# Side-chain preferences of a minibinder against molybdopterin-guanine dinucleotide biosynthesis protein B

A tryptophan at the end of a helix marks this site on molybdopterin-guanine dinucleotide biosynthesis protein B from Syntrophomonadaceae. Aliphatic side chains, an asparagine and several charged residues surround it, and a helical minibinder of 74 residues lies against them. All structures and changes in binding described here are computed from predicted interfaces, not measured.

Target sequence: MVPAISFVGHHNSGKTTLLVKVIRHLTLWNIRTAVIKHSQHGFDLPVEKDSERFYQAGSGLVYASSPKMSLRYRRERIERNLSDIYDEVKADADLVITEGYKTGPYPKIEVVRQATGDLLPDLPNLIGRVSDRQVNDGIPCFGFDQDLEIARFIVDRFRLL

Starting binder: SDEERELIDALAREMARNLDAVDYLGDDFFLRVAERSARTRAEEASSDPAVQARILRRLRGVVARRIRERKARQ

In the starting model, binder Tyr24, Leu25, Phe29 and Val33 gather around target Trp29, while binder Val22 rests on target Leu28. Along the binder's second helix, Arg32 and Arg36 form salt bridges with target Asp156 and Asp94, respectively, and Ser37 hydrogen-bonds to target Asn30. Each step is built on the best design so far and compared with it.

## The binder's second helix

Step 1, T40V/R41Y, is predicted to be beneficial. Neither original residue has a steady contact with the target, whereas the new Val40 packs against target Asn30 and Tyr41 grazes it. Valine keeps the branched shape of threonine but replaces its hydroxyl with a methyl group, which may favor this packing.

Elsewhere, binder Asn18 gains a hydrogen bond to the backbone of target Leu28. Binder Arg36 loses its contact with target Ile31 and its hydrogen bond to the Leu160 backbone, and now lies near the target's like-charged Arg32. The benefit cannot be assigned to either mutation alone, and both are carried forward.

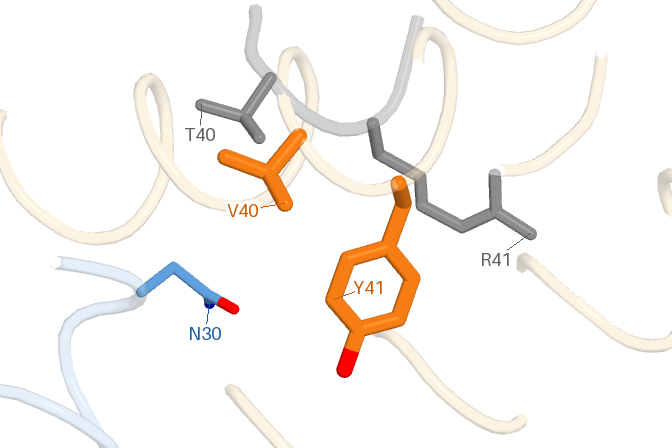
T40V/R41Y beside target Asn30, with old side chains in gray, new ones in orange and the target residue in blue. Each close-up shows one of several predicted models, with close polar atoms joined by dashes; only those that persist from model to model count as bonds in the text.

Step 2 introduces F29E/V33E and is predicted to be strongly deleterious. Binder Phe29 normally lies against target Trp29, Arg152, Val155 and Leu161, with binder Val33 also covering the tryptophan. The variant has no reliable binding pose. A likely reason is the cost of stripping water from two carboxylates on a largely nonpolar surface, even with an arginine nearby. The pair is discarded.

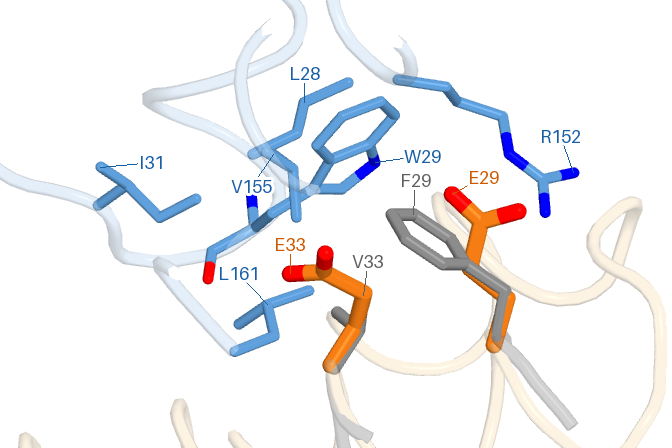
F29E/V33E laid onto the earlier pose, near target Leu28, Trp29, Ile31, Arg152, Val155 and Leu161.

In step 3, F29L/R32K is predicted to be deleterious. Binder Leu29 still meets target Trp29 and Arg152 but, unlike phenylalanine, does not reach Val155 or Leu161. Binder Lys32 keeps the arginine's contact with target Leu161 without its salt bridge to Asp156. New contacts from binder Tyr24 to target His25 and from binder Arg36 to target Ile31 do not compensate, and the mutations are dropped. Side-chain shape appears to matter here even when hydrophobicity and charge are conserved.

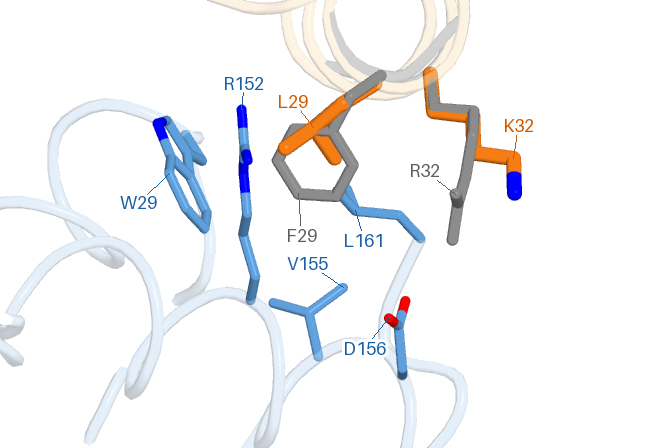
F29L/R32K with target Trp29, Arg152, Val155, Asp156 and Leu161.

R32E/Y41Q, in step 4, is predicted to be strongly deleterious. Binder Glu32 stays against target Leu161, but the salt bridge to Asp156 is gone, and the two acids may repel each other. Binder Gln41 lacks the tyrosine's light touch on target Asn30.

The surrounding packing also shifts: binder Val22 gains target Trp29, and binder Asp23 and Leu25 replace Tyr24 on target Leu148. Binder Phe29 loses target Val155, and binder Asn18 loses its bond to the target backbone. The step 1 design remains the best so far.

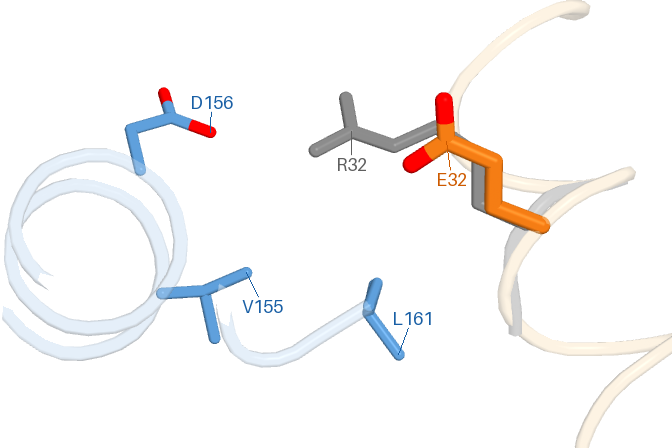
R32E near target Val155, Asp156 and Leu161.

## The binder's first loop and the helices around it

Step 5 combines Y24F/G26D, and the pair is predicted to be beneficial. Binder Phe24 keeps the tyrosine's packing against target Leu148 but gives up its hydrogen bond to Trp29. Where binder Gly26 has no steady partner, Asp26 forms a salt bridge with target Arg152. This charge pair, at the edge of the nonpolar patch, plausibly explains the gain, although no variant separates it from the removal of the hydroxyl. Both mutations join the best design so far.

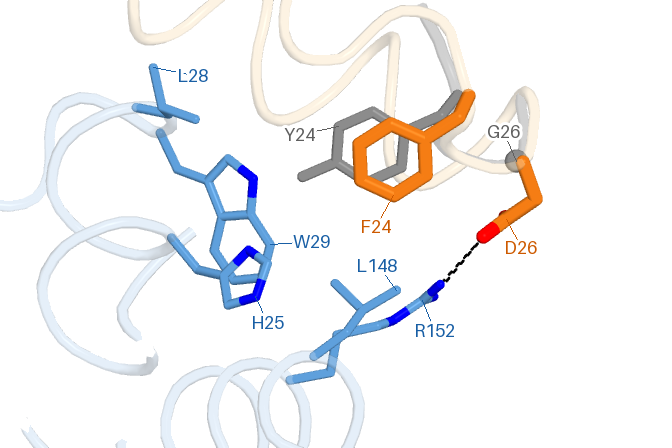
Y24F/G26D with target His25, Leu28, Trp29, Leu148 and Arg152.

The effect of L31A/R57E in step 6 is predicted to be neutral. These positions, in the binder's second and third helices, make no steady target contact before or after mutation, which probably explains their tolerance. Binder Arg32 comes close to target Arg152, and binder Asn18 loses a hydrogen bond that it makes to target Asn30 in the best design so far, with little net effect. The mutations are not retained.

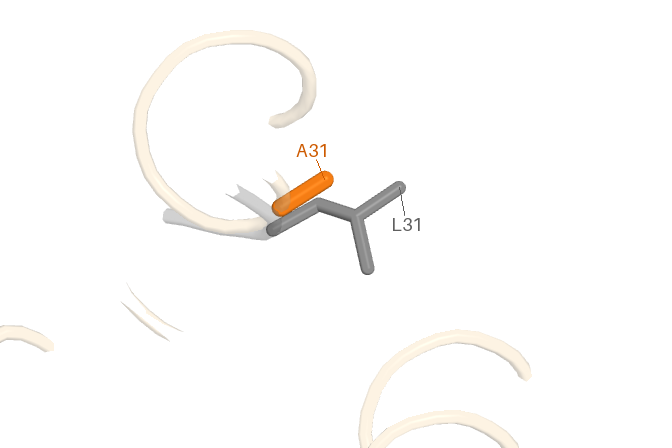
L31A, with no target residue close enough to be drawn.

Step 7, V22I/D26T, is predicted to be strongly deleterious. In the binder's first helix, Ile22 rests on target Leu28 just as valine does. In the loop, uncharged Thr26 only brushes target Arg152, so the salt bridge disappears, and binder Asn18 again loses its bond to target Asn30. The result fits a useful role for the aspartate, though the added bulk of isoleucine may also carry a cost. Neither mutation is kept.

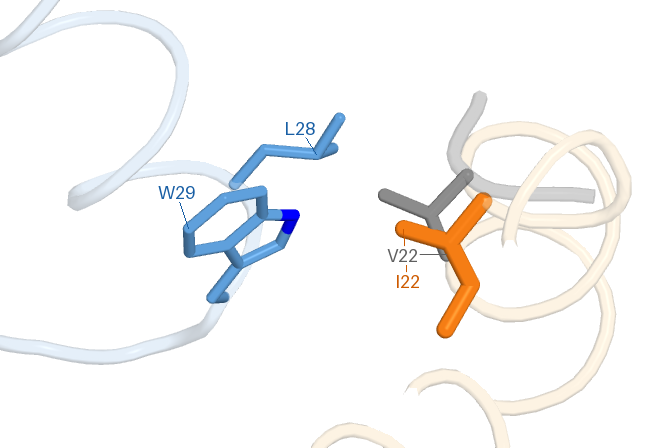
V22I beside target Leu28 and Trp29.

## The patch around target Trp29

In step 8, L25F/F29M is predicted to be strongly deleterious. Binder Leu25 and Phe29 both press against target Trp29, from the loop and the second helix, and the variant cannot be placed with confidence. Both replacements are hydrophobic, so shape is the likelier problem. A ring at position 25 may crowd the tryptophan, while flexible methionine lacks the broad, flat face of phenylalanine. The step 5 design stands.

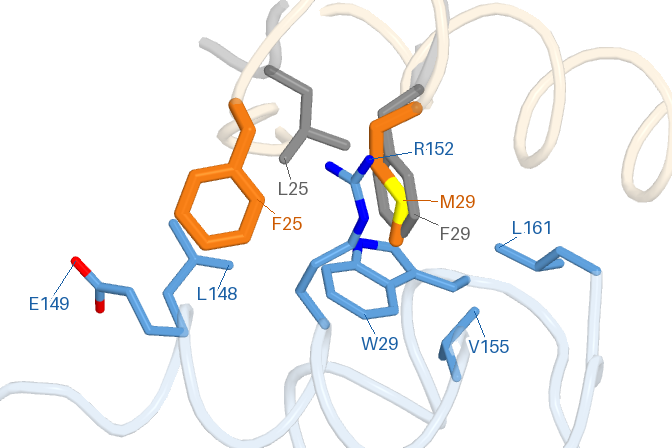
L25F/F29M among target Trp29, Leu148, Glu149, Arg152, Val155 and Leu161.

F29I/R36M follows in step 9 and is also predicted to be strongly deleterious, leaving no dependable pose. Binder Arg36 ordinarily pairs with target Asp94, hydrogen-bonds to the Asn30 backbone and lies along Asn30 and Leu161. Methionine could imitate that packing but neither polar interaction. Branched isoleucine may also cover less of the patch under binder Phe29. Either loss could account for the outcome, and the pair is set aside.

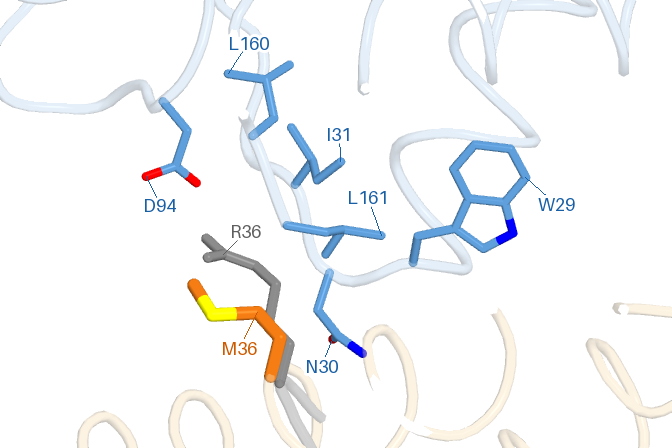
R36M laid onto the earlier pose, with target Trp29, Asn30, Ile31, Asp94, Leu160 and Leu161.

For step 10, F24A/F29S, the predicted effect is strongly deleterious. The binder loses both the ring that covers target Leu148 and the ring that spans target Trp29, Arg152, Val155 and Leu161. No reliable complex emerges, probably because alanine and serine are too small to bury these surfaces. Both phenylalanines stay.

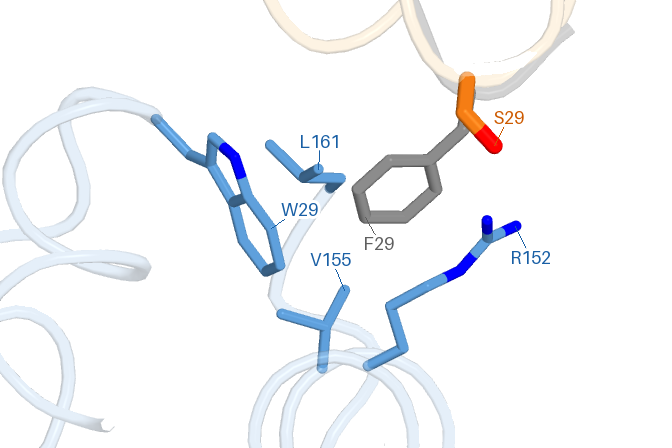
F29S laid onto the earlier pose, facing target Trp29, Arg152, Val155 and Leu161.

Step 11 makes R32W/V33F, which is predicted to be strongly deleterious. The model finds no convincing pose, so only the old contacts offer an explanation. Tryptophan cannot replace the salt bridge from binder Arg32 to target Asp156, and phenylalanine may be too large for the space that binder Val33 occupies against target Trp29. The best design so far is unchanged.

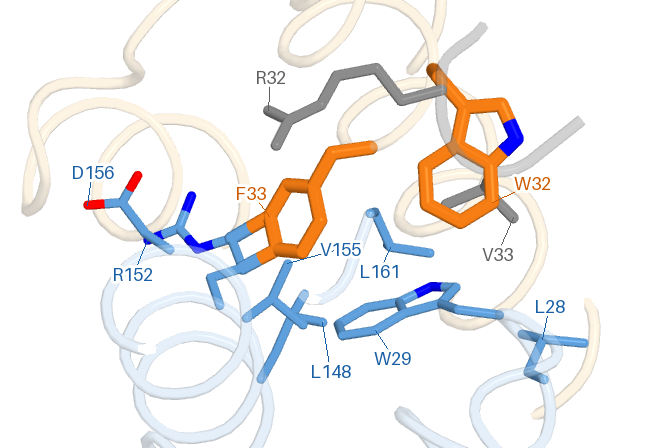
R32W/V33F with target Leu28, Trp29, Leu148, Arg152, Val155, Asp156 and Leu161.

The step 12 pair, D26E/V33K, is predicted to be strongly deleterious, and its placement is uncertain. Glutamate preserves the charge that binder Asp26 presents to target Arg152, although its extra length could disturb the pairing. Lysine brings a charge to the nonpolar contact between binder Val33 and target Trp29, which seems the harsher change but is not tested alone. Neither is adopted.

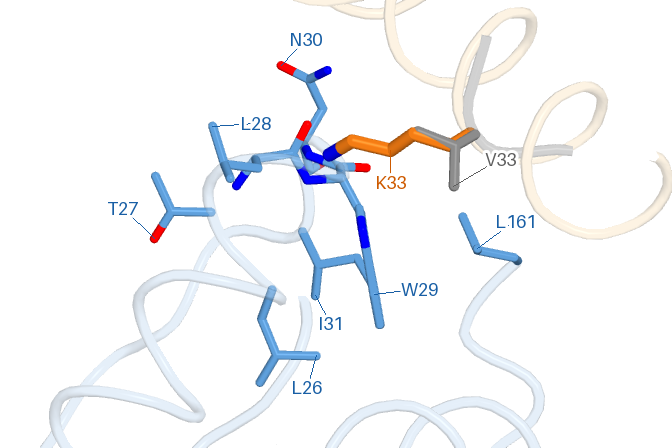
V33K laid onto the earlier pose, near target residues including Leu28, Trp29, Asn30, Ile31 and Leu161.

## The rim at target Leu28 and Asn30

Step 13, S37P/V40A, is predicted to be strongly deleterious. Both binder positions face target Asn30, with Ser37 supplying a hydrogen bond and Val40 a packing contact, and the variant yields no trustworthy pose. Proline removes the hydroxyl and, lacking a backbone amide hydrogen, may distort the second helix. Alanine offers less surface than valine. The pair is discarded.

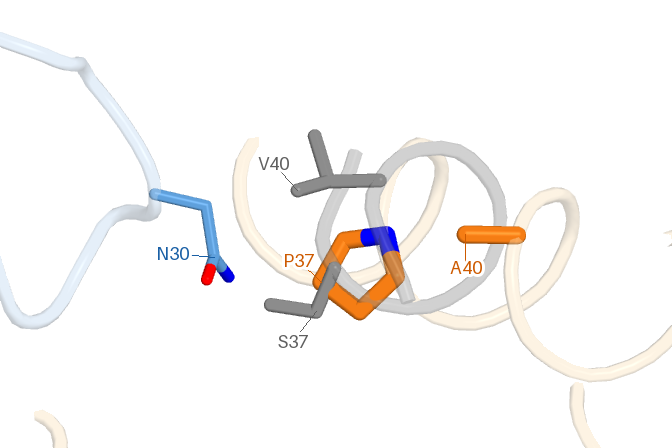
S37P/V40A beside target Asn30.

In step 14, N18F/V40Q is predicted to be strongly deleterious. Asn18, in the binder's first helix, hydrogen-bonds to target Asn30 and to the backbone of target Leu28, whereas Phe18 merely rests against Leu28. Binder Gln40 maintains the valine's contact with target Asn30, and binder Arg36 recovers its bond to the backbone of target Leu160. Nonpolar packing may be a poor substitute for the asparagine's hydrogen bonds, though the more flexible glutamine could contribute. The mutations are not carried forward.

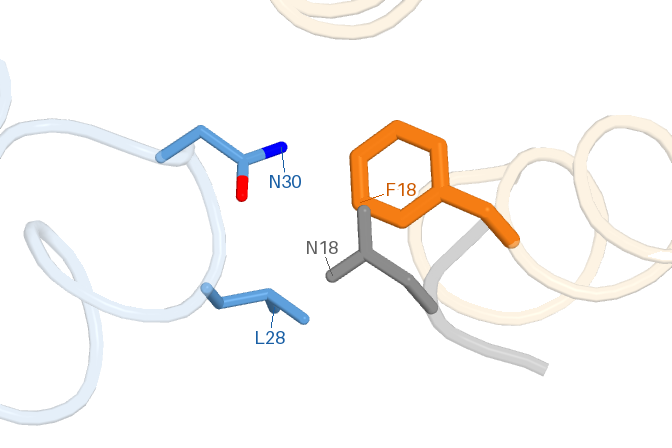
N18F with target Leu28 and Asn30.

## Binder positions 29 and 41

F29H/Y41Q, in step 15, is predicted to be strongly deleterious. The binder adopts a different pose, in which His29 retains only target Leu161 from the phenylalanine's partners. Binder Gln41 lies against target Leu28, in place of the tyrosine's glancing contact with Asn30. The shift suggests that a smaller, more polar ring cannot hold the helix on the tryptophan patch, although the second mutation may play a part. The step 5 design is retained.

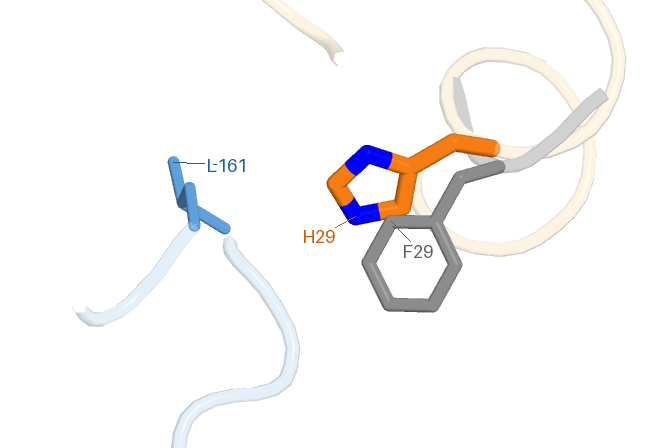
F29H near target Leu161, with the old binder laid onto the new pose.

Step 16 introduces F29E/Y41S and is predicted to be strongly deleterious, with no reliable pose. Unlike step 2, it leaves binder Val33 intact. Because binder Tyr41 only skims target Asn30, the likelier cause is the exchange of the well-packed Phe29 ring for a carboxylate beside target Trp29, Val155 and Leu161. This pair is also dropped.

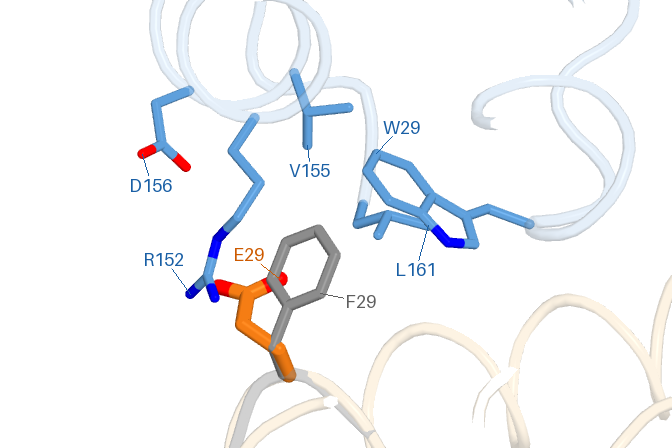
F29E laid onto the earlier pose, among target Trp29, Arg152, Val155, Asp156 and Leu161.

## The interface as a whole

The best design overall is that of step 5, carrying Y24F/G26D/T40V/R41Y. Together these mutations are predicted to be strongly beneficial relative to the start, and the interface is modelled with confidence.

Final binder: SDEERELIDALAREMARNLDAVDFLDDDFFLRVAERSARVYAEEASSDPAVQARILRRLRGVVARRIRERKARQ

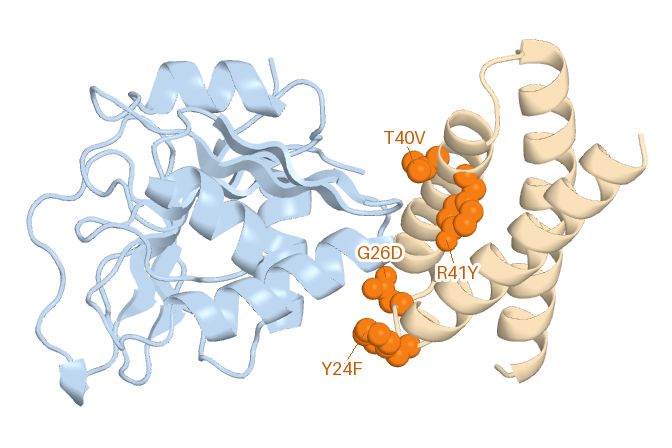
The final complex, with the target in pale blue, the binder in pale orange and the side chains of Y24F/G26D/T40V/R41Y as orange spheres.

The predictions favor a closely fitted nonpolar center. Binder Phe29 spans target Trp29, Arg152, Val155 and Leu161, with aliphatic Leu25 and Val33 flanking it on the tryptophan. Binder Val22 and Phe24 extend this cover to target Leu28 and Leu148, and the ring at position 24 needs no hydroxyl when Asp26 is present.

Around that center, the predictions favor complementary charges: binder Asp26 for target Arg152, and binder Arg32 and Arg36 for target Asp156 and Asp94. At target Asn30, they favor small hydrogen-bonding side chains at binder positions 18 and 37 and a compact valine at 40. Binder positions 31 and 57, away from the interface, tolerate the changes tried.

Because the mutations come in pairs, these individual preferences are inferences. On that basis, the changes to avoid are replacing binder Phe29, putting charge or a large ring at position 33, breaking the salt bridges, trading the rim's hydrogen bonds for nonpolar bulk, and placing proline within the second helix.